Engineer: The target is a glutaredoxin family protein from Spiribacter sp. 2438: MKVMHFYTTEGCRLCDEALQWVIPIMERLSVKLEVIEIMDEASLEKAYGERIPVLAWSHGAESLDWPFDRAAVYRFGMHS

The starting binder is a nanobody, numbered sequentially rather than by an antibody scheme: EVQLVESGGGLVQAGGSLRLFCAASGFTFSDYVMAWLRQAPGKRREWVALIDPDGDTYYADSVKDRFTISRDNAKNTVSLQMNSLKPEDTAIYFCARLDGGDNTLWGQGTQVTVSS

Predicted complex (target, then binder):
């Protein structure tokens, strides 16, 4: 089963605002969403610290970097 | 049991209009994001328009302002009104029930051919 990761950090207001509308889109698409704190691992901070918020499939190389809108999130969630 | 059936395709001259319909059955239609995608010969499938359960609509740039997606939850249908048609709109058009991962459901498709 594929899981969508939402990479964020505590204190990122932009990330928090985006997450509020990303959650219902993932629910509508029946995609499991995991919110990942990047400061918990040095490798995540290095990879994403300048890029958050980021959506990424857990088992792929593809990611959707900010900025993104609702249409982009829908398209990314349908694997197109 | 779960089905999507497209109709309304055909041959039309450039500049013309056509309306596609998709009849859905076997699931709770109002809960799902519905979409139209298309595939031209020798090309990959591309999204065209989608409409979410709240009725918000989103379009590919190539069809924006020319195509209108709509849904009727009482009739379990989704429609695509296509205006100002161009030869590059020629494709098989598919109705889809979007579901993430591997669960997106597709109809059989309906052919749209736009002659110059």
């Amino acid at each position: 089963m594929k899981v969508m990761h939402f990479y964020t950090t505590e204190g990122c207001r932009l990330c928090d605002e985006a997450l509020q509308w990303v959650i219902p889109i993932m629910e509508r698409l029946s995609v499991k969403l995991e919110v990942i704190e990047i400061m918990d691992e040095a490798s995540l901070e290095k990879a994403y610290g300048e890029r958050i918020p980021v959506l990424a499939w857990s088992h792929g190389a593809e990611s959707l970097d900010w900025p993104f809108d609702r249409a982009a999130v829908y398209r990314f969630g349908m694997h197109s | 049991e779960v089905q999507l059936v497209e109709s309304g395709g055909g041959l039309v001259q450039a500049g013309g209009s056509l309306r596609l319909f998709c009849a859905a059955s076997g699931f709770t239609f109002s809960d799902y994001v519905m979409a139209w995608l298309r595939q031209a010969p020798g090309k990959r499938r591309e999204w065209v328009a989608l409409i979410d359960p709240d009725g918000d609509t989103y379009y590919a740039d190539s069809v924006k302002d020319r195509f209108t997606i709509s849904r009727d939850n009482a009739k379990n249908t989704v429609s695509l009104q296509m205006n100002s048609l161009k030869p590059e709109d020629t494709a098989i058009y598919f109705c889809a029930r979007l579901d993430g991962g591997d669960n997106t459901l597709w109809g059989q498709g309906t052919q749209v051919t736009v002659s110059s």

Where do they meet?

Analyst: Mostly on the target's helices. The binder's CDR2 loop meets target R28, R70, A71 and Y74, while CDR3 reaches target L29, S30 and M78. All structures and outcomes here are computed predictions, not measurements.

Engineer: What does G100W do in CDR3?

Analyst: It ranks worse. Binder G100 makes a backbone hydrogen bond with target L29. The tryptophan variant cannot be placed reliably, so its contacts offer no explanation.

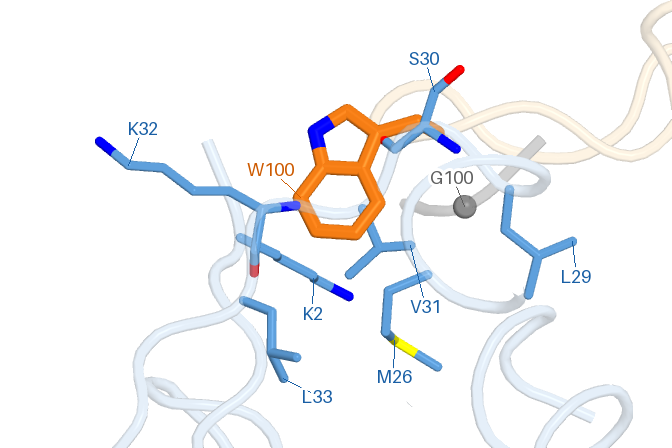
G100W laid onto the earlier pose, with the old residue gray, the new orange, and target residues including L29 and V31 blue. Throughout, dashed lines are the polar contacts of just the one model drawn; the description keeps to bonds found in a majority of the models.

Engineer: And L50F/P53G in CDR2?

Analyst: A predicted loss. Binder L50 rests against target Y74, and P53 against target R28. The new pose is uncertain; phenylalanine may crowd the interface, or glycine may loosen the loop.

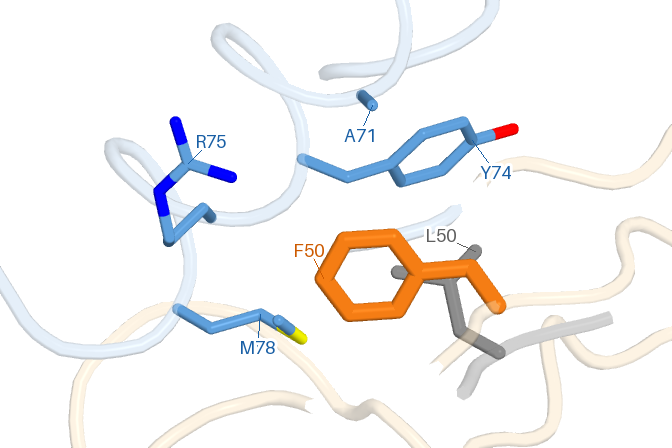
L50F with target A71, Y74, R75 and M78.

Engineer: What about D52G/Y58D?

Analyst: That ranks worse. Binder D52 forms a salt bridge with target R28 and a hydrogen bond with Y74, while binder Y58 covers target R70, A71 and Y74. No dependable pose emerges, and losing either side chain could be responsible.

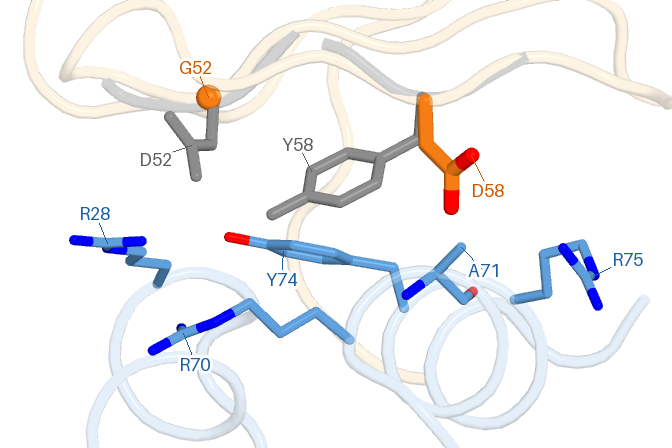
D52G/Y58D laid onto the earlier pose, with target R28, R70, A71 and Y74.

Engineer: How does D54E/G100N fare?

Analyst: It ranks worse, so the starting design stands. Glutamate lengthens the binder side chain that pairs with target R28, and asparagine restricts the backbone bonded to target L29. With the pose unresolved, neither can be singled out.

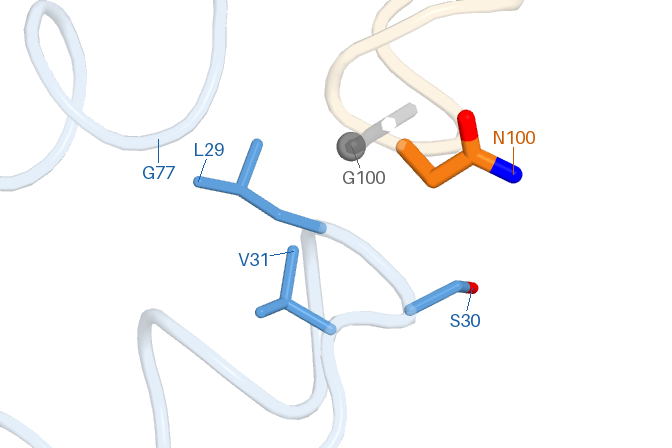
G100N with target L29, S30, V31 and G77.

Engineer: What comes of F29V/G101N?

Analyst: A large predicted gain, making this the best design so far. Binder G101 only grazes target W57, G77 and H79, whereas N101 hydrogen-bonds to the backbone of target K2 and S30. Binder position 29, in CDR1, has no steady contact either way, and binder L37 and L98 lose some packing. The new bonds plausibly explain the gain, though F29V could contribute indirectly.

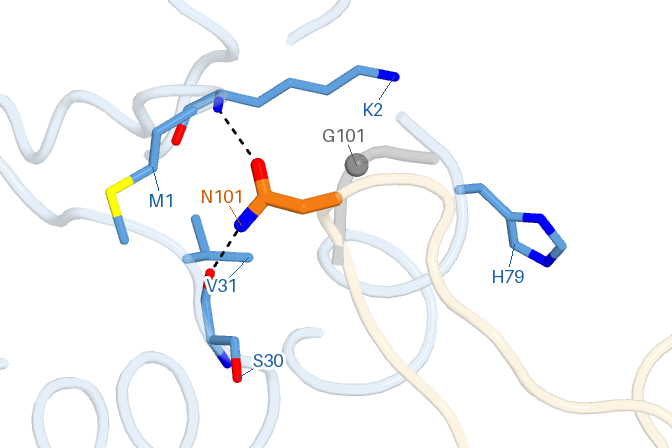
G101N with target M1, K2 and S30.

Engineer: On that background, what about L98V/G100W?

Analyst: It ranks better, and both mutations carry forward. Binder V98 keeps leucine's contact with target M78 and adds L29. Binder W100 retains the backbone bond and spreads its ring across a largely hydrophobic target patch: I25, M26, L29, V31, W57, Y74, G77 and M78. Since G100W alone hurts the starting design, its value seems to depend on the accompanying mutations.

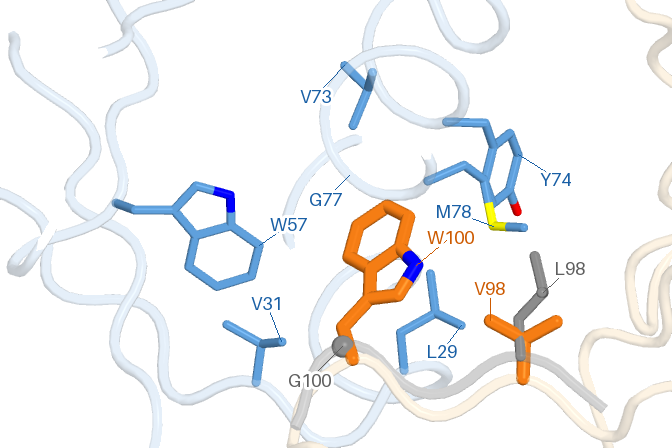
L98V/G100W with target L29, V31, W57, Y74 and M78.

Engineer: What happens with the reversal, W100G?

Analyst: The variant ranks worse. The backbone bond to target L29 survives, but the ring's packing disappears, as does binder D99's hydrogen bond to target S30. This isolates a benefit from tryptophan in this background.

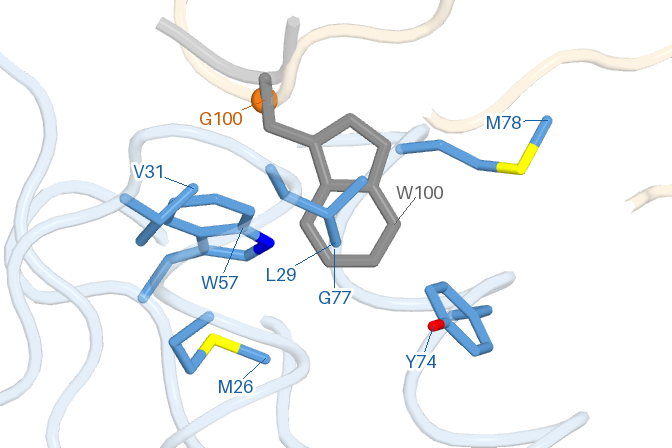
W100G with target M26, L29, V31 and W57.

Engineer: And V33I/D52W?

Analyst: A large predicted loss. Binder V33, in CDR1, touches target L29, and D52 hydrogen-bonds to target Y74. Both replacements add bulk, so crowding is plausible, but there is no trustworthy pose to show it.

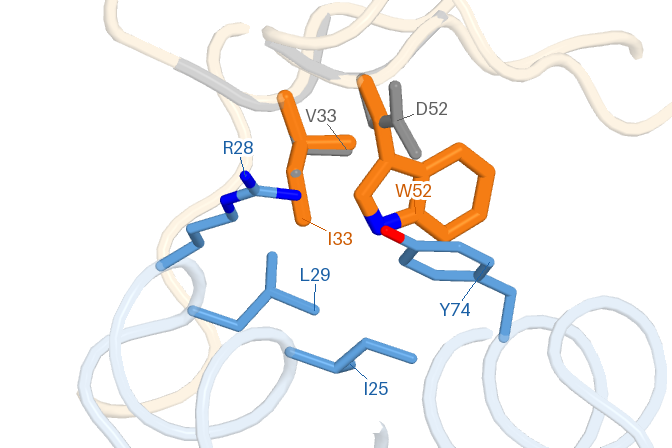
V33I/D52W laid onto the earlier pose, with target I25, R28, L29 and Y74.

Engineer: What does D52I do alone?

Analyst: It ranks far worse, with no settled pose. Isoleucine can neither hydrogen-bond to target Y74 nor complement the nearby positive R28, suggesting that this binder position suits a small, acidic side chain.

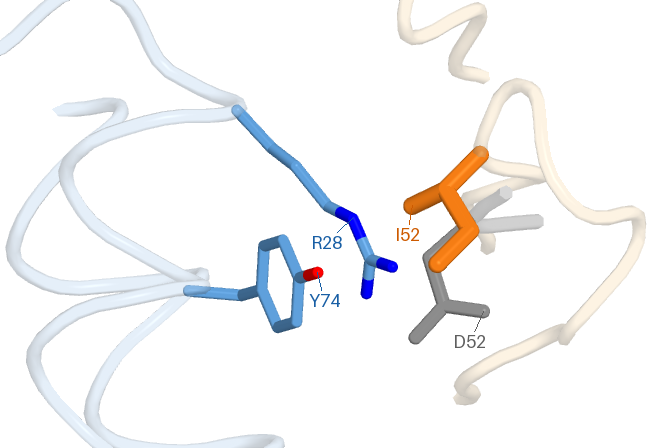
D52I with target R28 and Y74.

Engineer: How about P53S/W100Y?

Analyst: That ranks far worse. The binder gives up a rigid proline against target R28 and puts a smaller, more polar ring at the hydrophobic patch. Its placement is uncertain, and either mutation could be at fault.

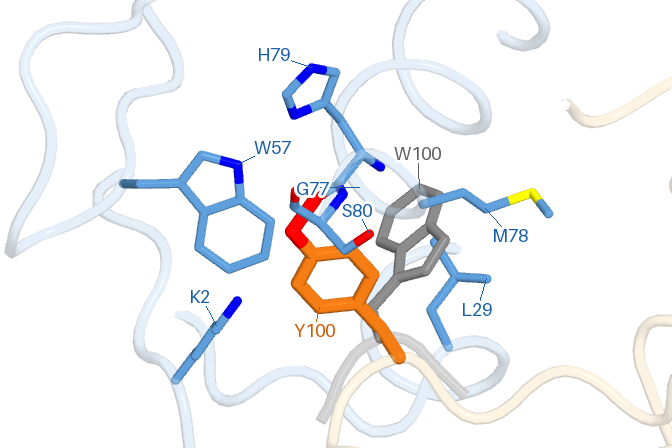
W100Y with target K2, L29, W57 and M78.

Engineer: And V98A/W100Y?

Analyst: The predicted loss is large. Binder Y100 keeps the backbone bond, touches target V31 and W57, and hydrogen-bonds to target K2, but leaves much of the patch uncovered. Binder A98 loses target L29, and D99 and N101 lose hydrogen bonds. The new polar contact apparently cannot make up for all that.

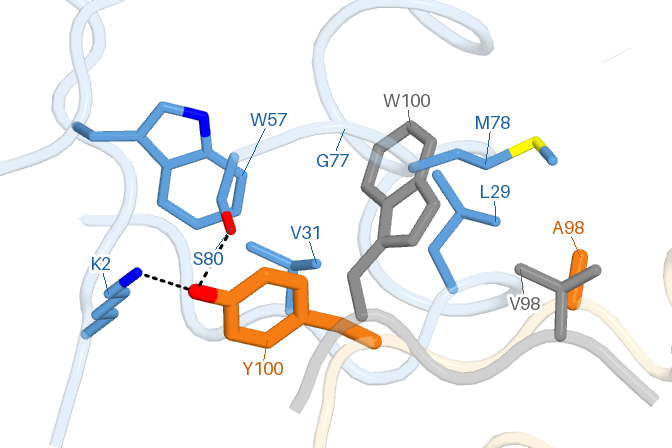
V98A/W100Y with target K2, L29, V31, W57 and M78.

Engineer: Where does L50Y/D102E land?

Analyst: It ranks far worse. Binder L50 lies against target Y74 and M78, and D102 in CDR3 forms a salt bridge with target K2. A bulkier ring or a longer acid might spoil that fit, though the pose is too uncertain to tell.

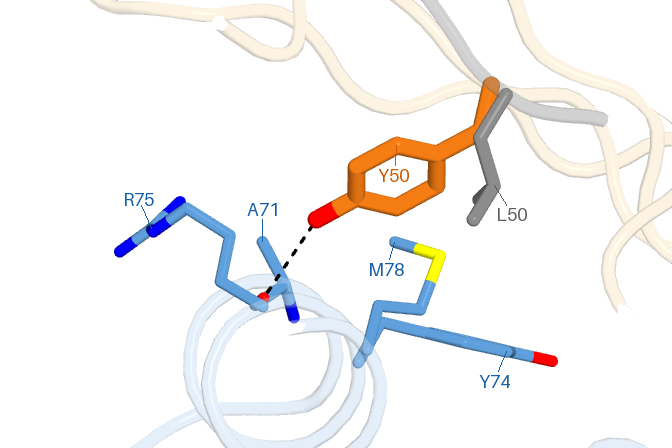
L50Y with target A71, Y74, R75 and M78.

Engineer: What about V98A by itself?

Analyst: A large predicted loss. Valine sits against target L29 and M78, while alanine only brushes target R28 and L29. Binder W47 and L50 also lose target M78, so valine probably supports the surrounding hydrophobic cluster. The V98A/W100Y result therefore cannot be pinned on tyrosine.

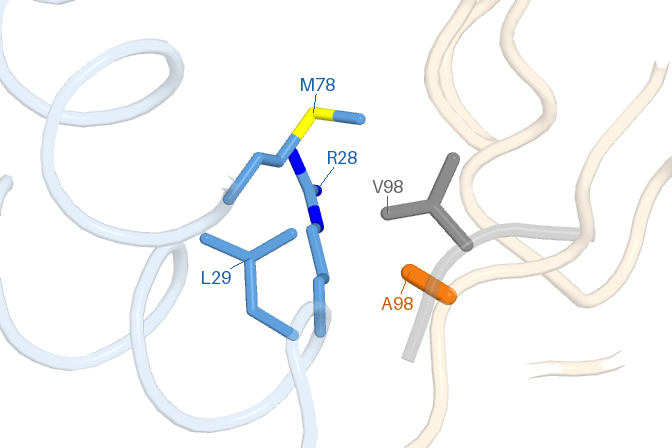
V98A with target R28, L29 and M78.

Engineer: And L50W/D52Y?

Analyst: This variant ranks far worse and has no reliable pose. Two large aromatics replace the binder's leucine and aspartate beside target Y74, possibly overfilling the space while also removing a negative charge.

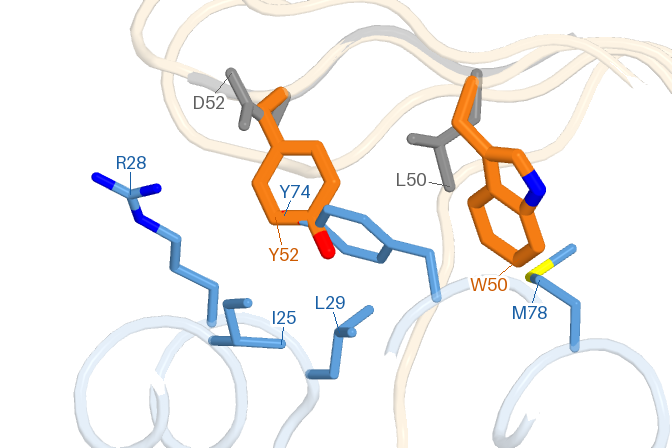
L50W/D52Y laid onto the earlier pose, with target R28, Y74 and M78.

Engineer: What does L50T do?

Analyst: It ranks better and becomes the best design so far. Threonine keeps contact with target Y74 but releases M78. Binder framework residue W47 gains contacts with target A71 and Y74, plus a backbone hydrogen bond to H79. The smaller neighbor may let W47 settle closer, offsetting binder D52's lost bond to target Y74 and W100's lost contacts with target I25 and M78.

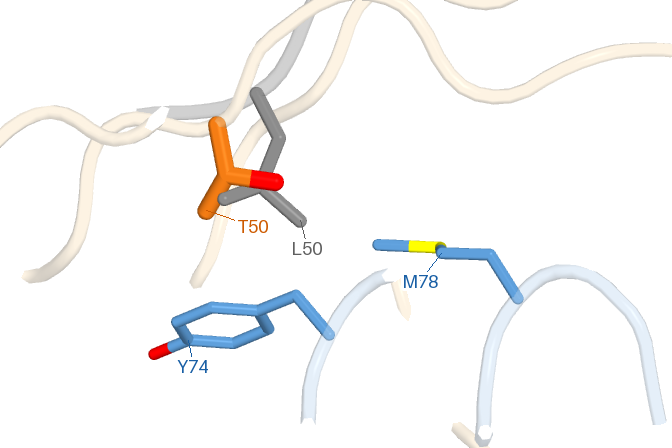
L50T with target Y74 and M78.

Engineer: From there, how does V33L/T50Y fare?

Analyst: It ranks far worse. Binder V33 touches target L29, T50 touches target Y74, and both grow. No clear pose results, but the outcome matches the other variants with an aromatic at 50, each of which also carries a second mutation.

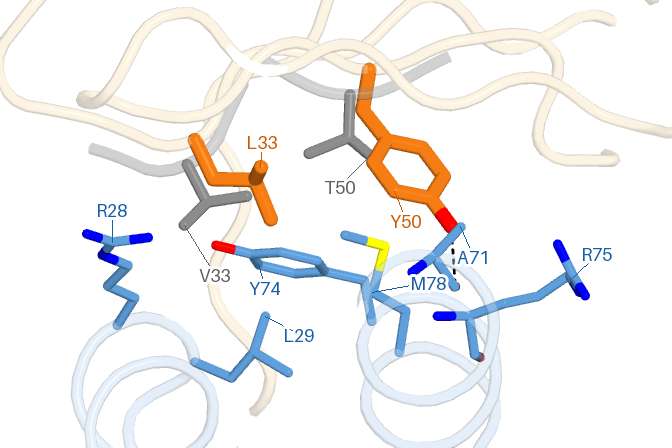
V33L/T50Y with target R28, L29, Y74 and M78.

Engineer: What about D54T/W100L?

Analyst: A predicted loss. Neutral threonine gives up binder D54's salt bridge with target R28. Leucine keeps the backbone bond and reaches target L29, V31 and G77, but misses M26, W57, V73 and Y74. Binder D102 also loses its salt bridge with target K2, so both charge pairing and coverage may matter.

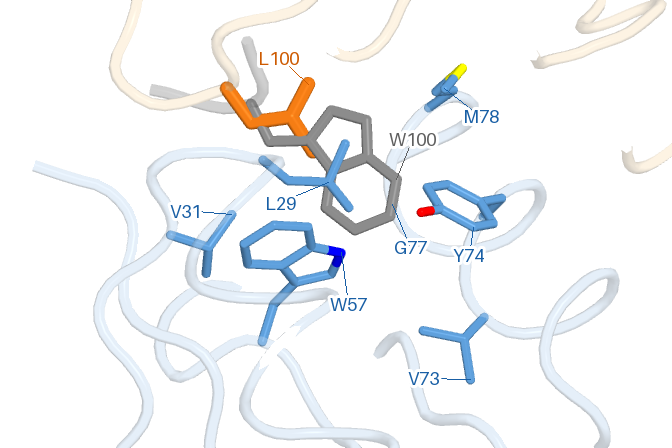
W100L with target L29, V31, W57 and G77.

Engineer: And W100S/N101P?

Analyst: It ranks far worse, and its placement is unresolved. Serine is too small to cover the hydrophobic patch, and proline lacks the hydrogen-bond donors that binder N101 can offer target K2's backbone. Either could undermine CDR3.

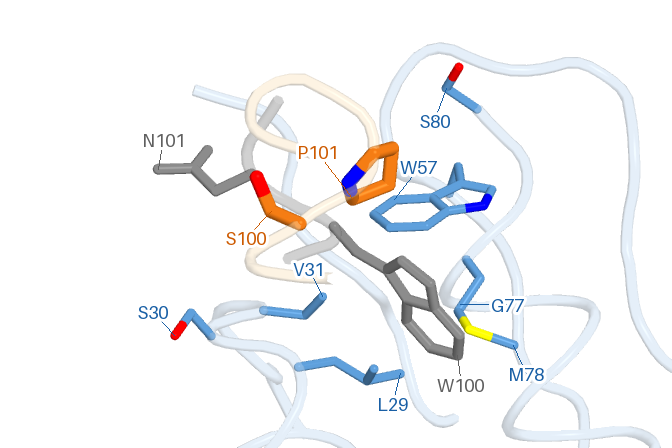
W100S/N101P with target L29, S30, V31 and W57.

Engineer: How does P53I/W100S compare?

Analyst: The predicted loss is large. Binder I53 does not hold proline's contact with target R28, and S100 merely skims target L29 and S30. Both loops lose packing, which new contacts from binder V33 and A35 apparently cannot replace.

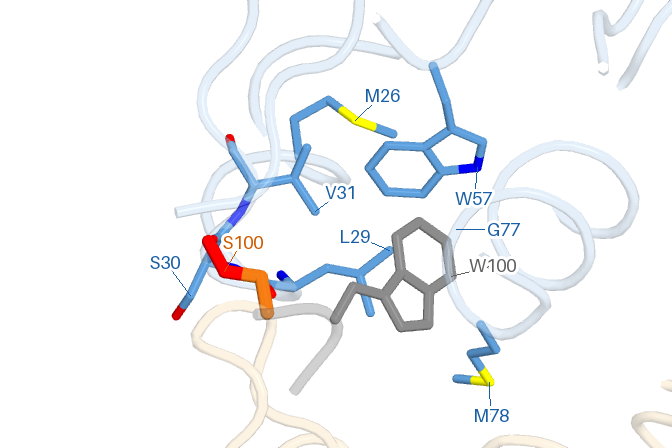
W100S with target M26, L29, S30, V31 and W57.

Engineer: Which design is best overall?

Analyst: The one carrying F29V/L50T/L98V/G100W/G101N, which ranks far better than the start and has a confidently predicted interface: EVQLVESGGGLVQAGGSLRLFCAASGFTVSDYVMAWLRQAPGKRREWVATIDPDGDTYYADSVKDRFTISRDNAKNTVSLQMNSLKPEDTAIYFCARVDWNDNTLWGQGTQVTVSS

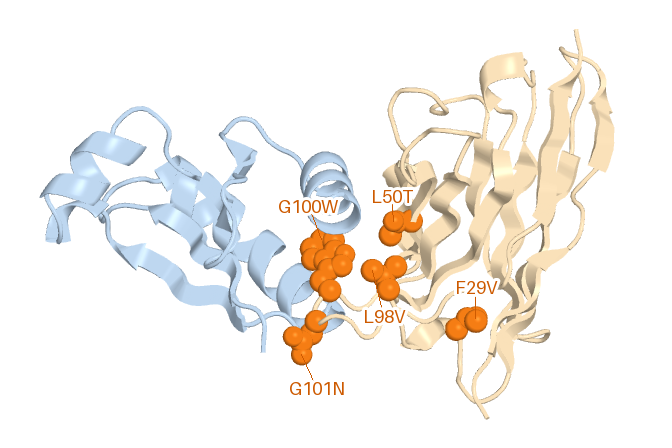
The final complex, with the target pale blue, the binder pale orange and the side chains that differ from the start as orange spheres.

Engineer: So what does this target want from a binder?

Analyst: The predictions favor a hydrophobic center with polar edges. In this CDR3, that means tryptophan at 100 over target M26, L29, V31, W57 and Y74, supported by valine at 98 against target L29 and M78. Around them, binder D99 hydrogen-bonds to target S30, while binder N101 and D102 engage target K2 through its backbone and its charge.

In CDR2, they favor aspartates at 52 and 54 pairing with target R28, with proline between them. A small threonine at 50 suits the target's Y74 helix, alongside the binder's aromatic W47 and Y58.

They disfavor alanine at 98, isoleucine at 52 and, once the surrounding mutations are in place, shrinking W100. Aromatics at 50 or 52 and larger residues at 33 also look unfavorable, though that evidence comes only from paired mutations.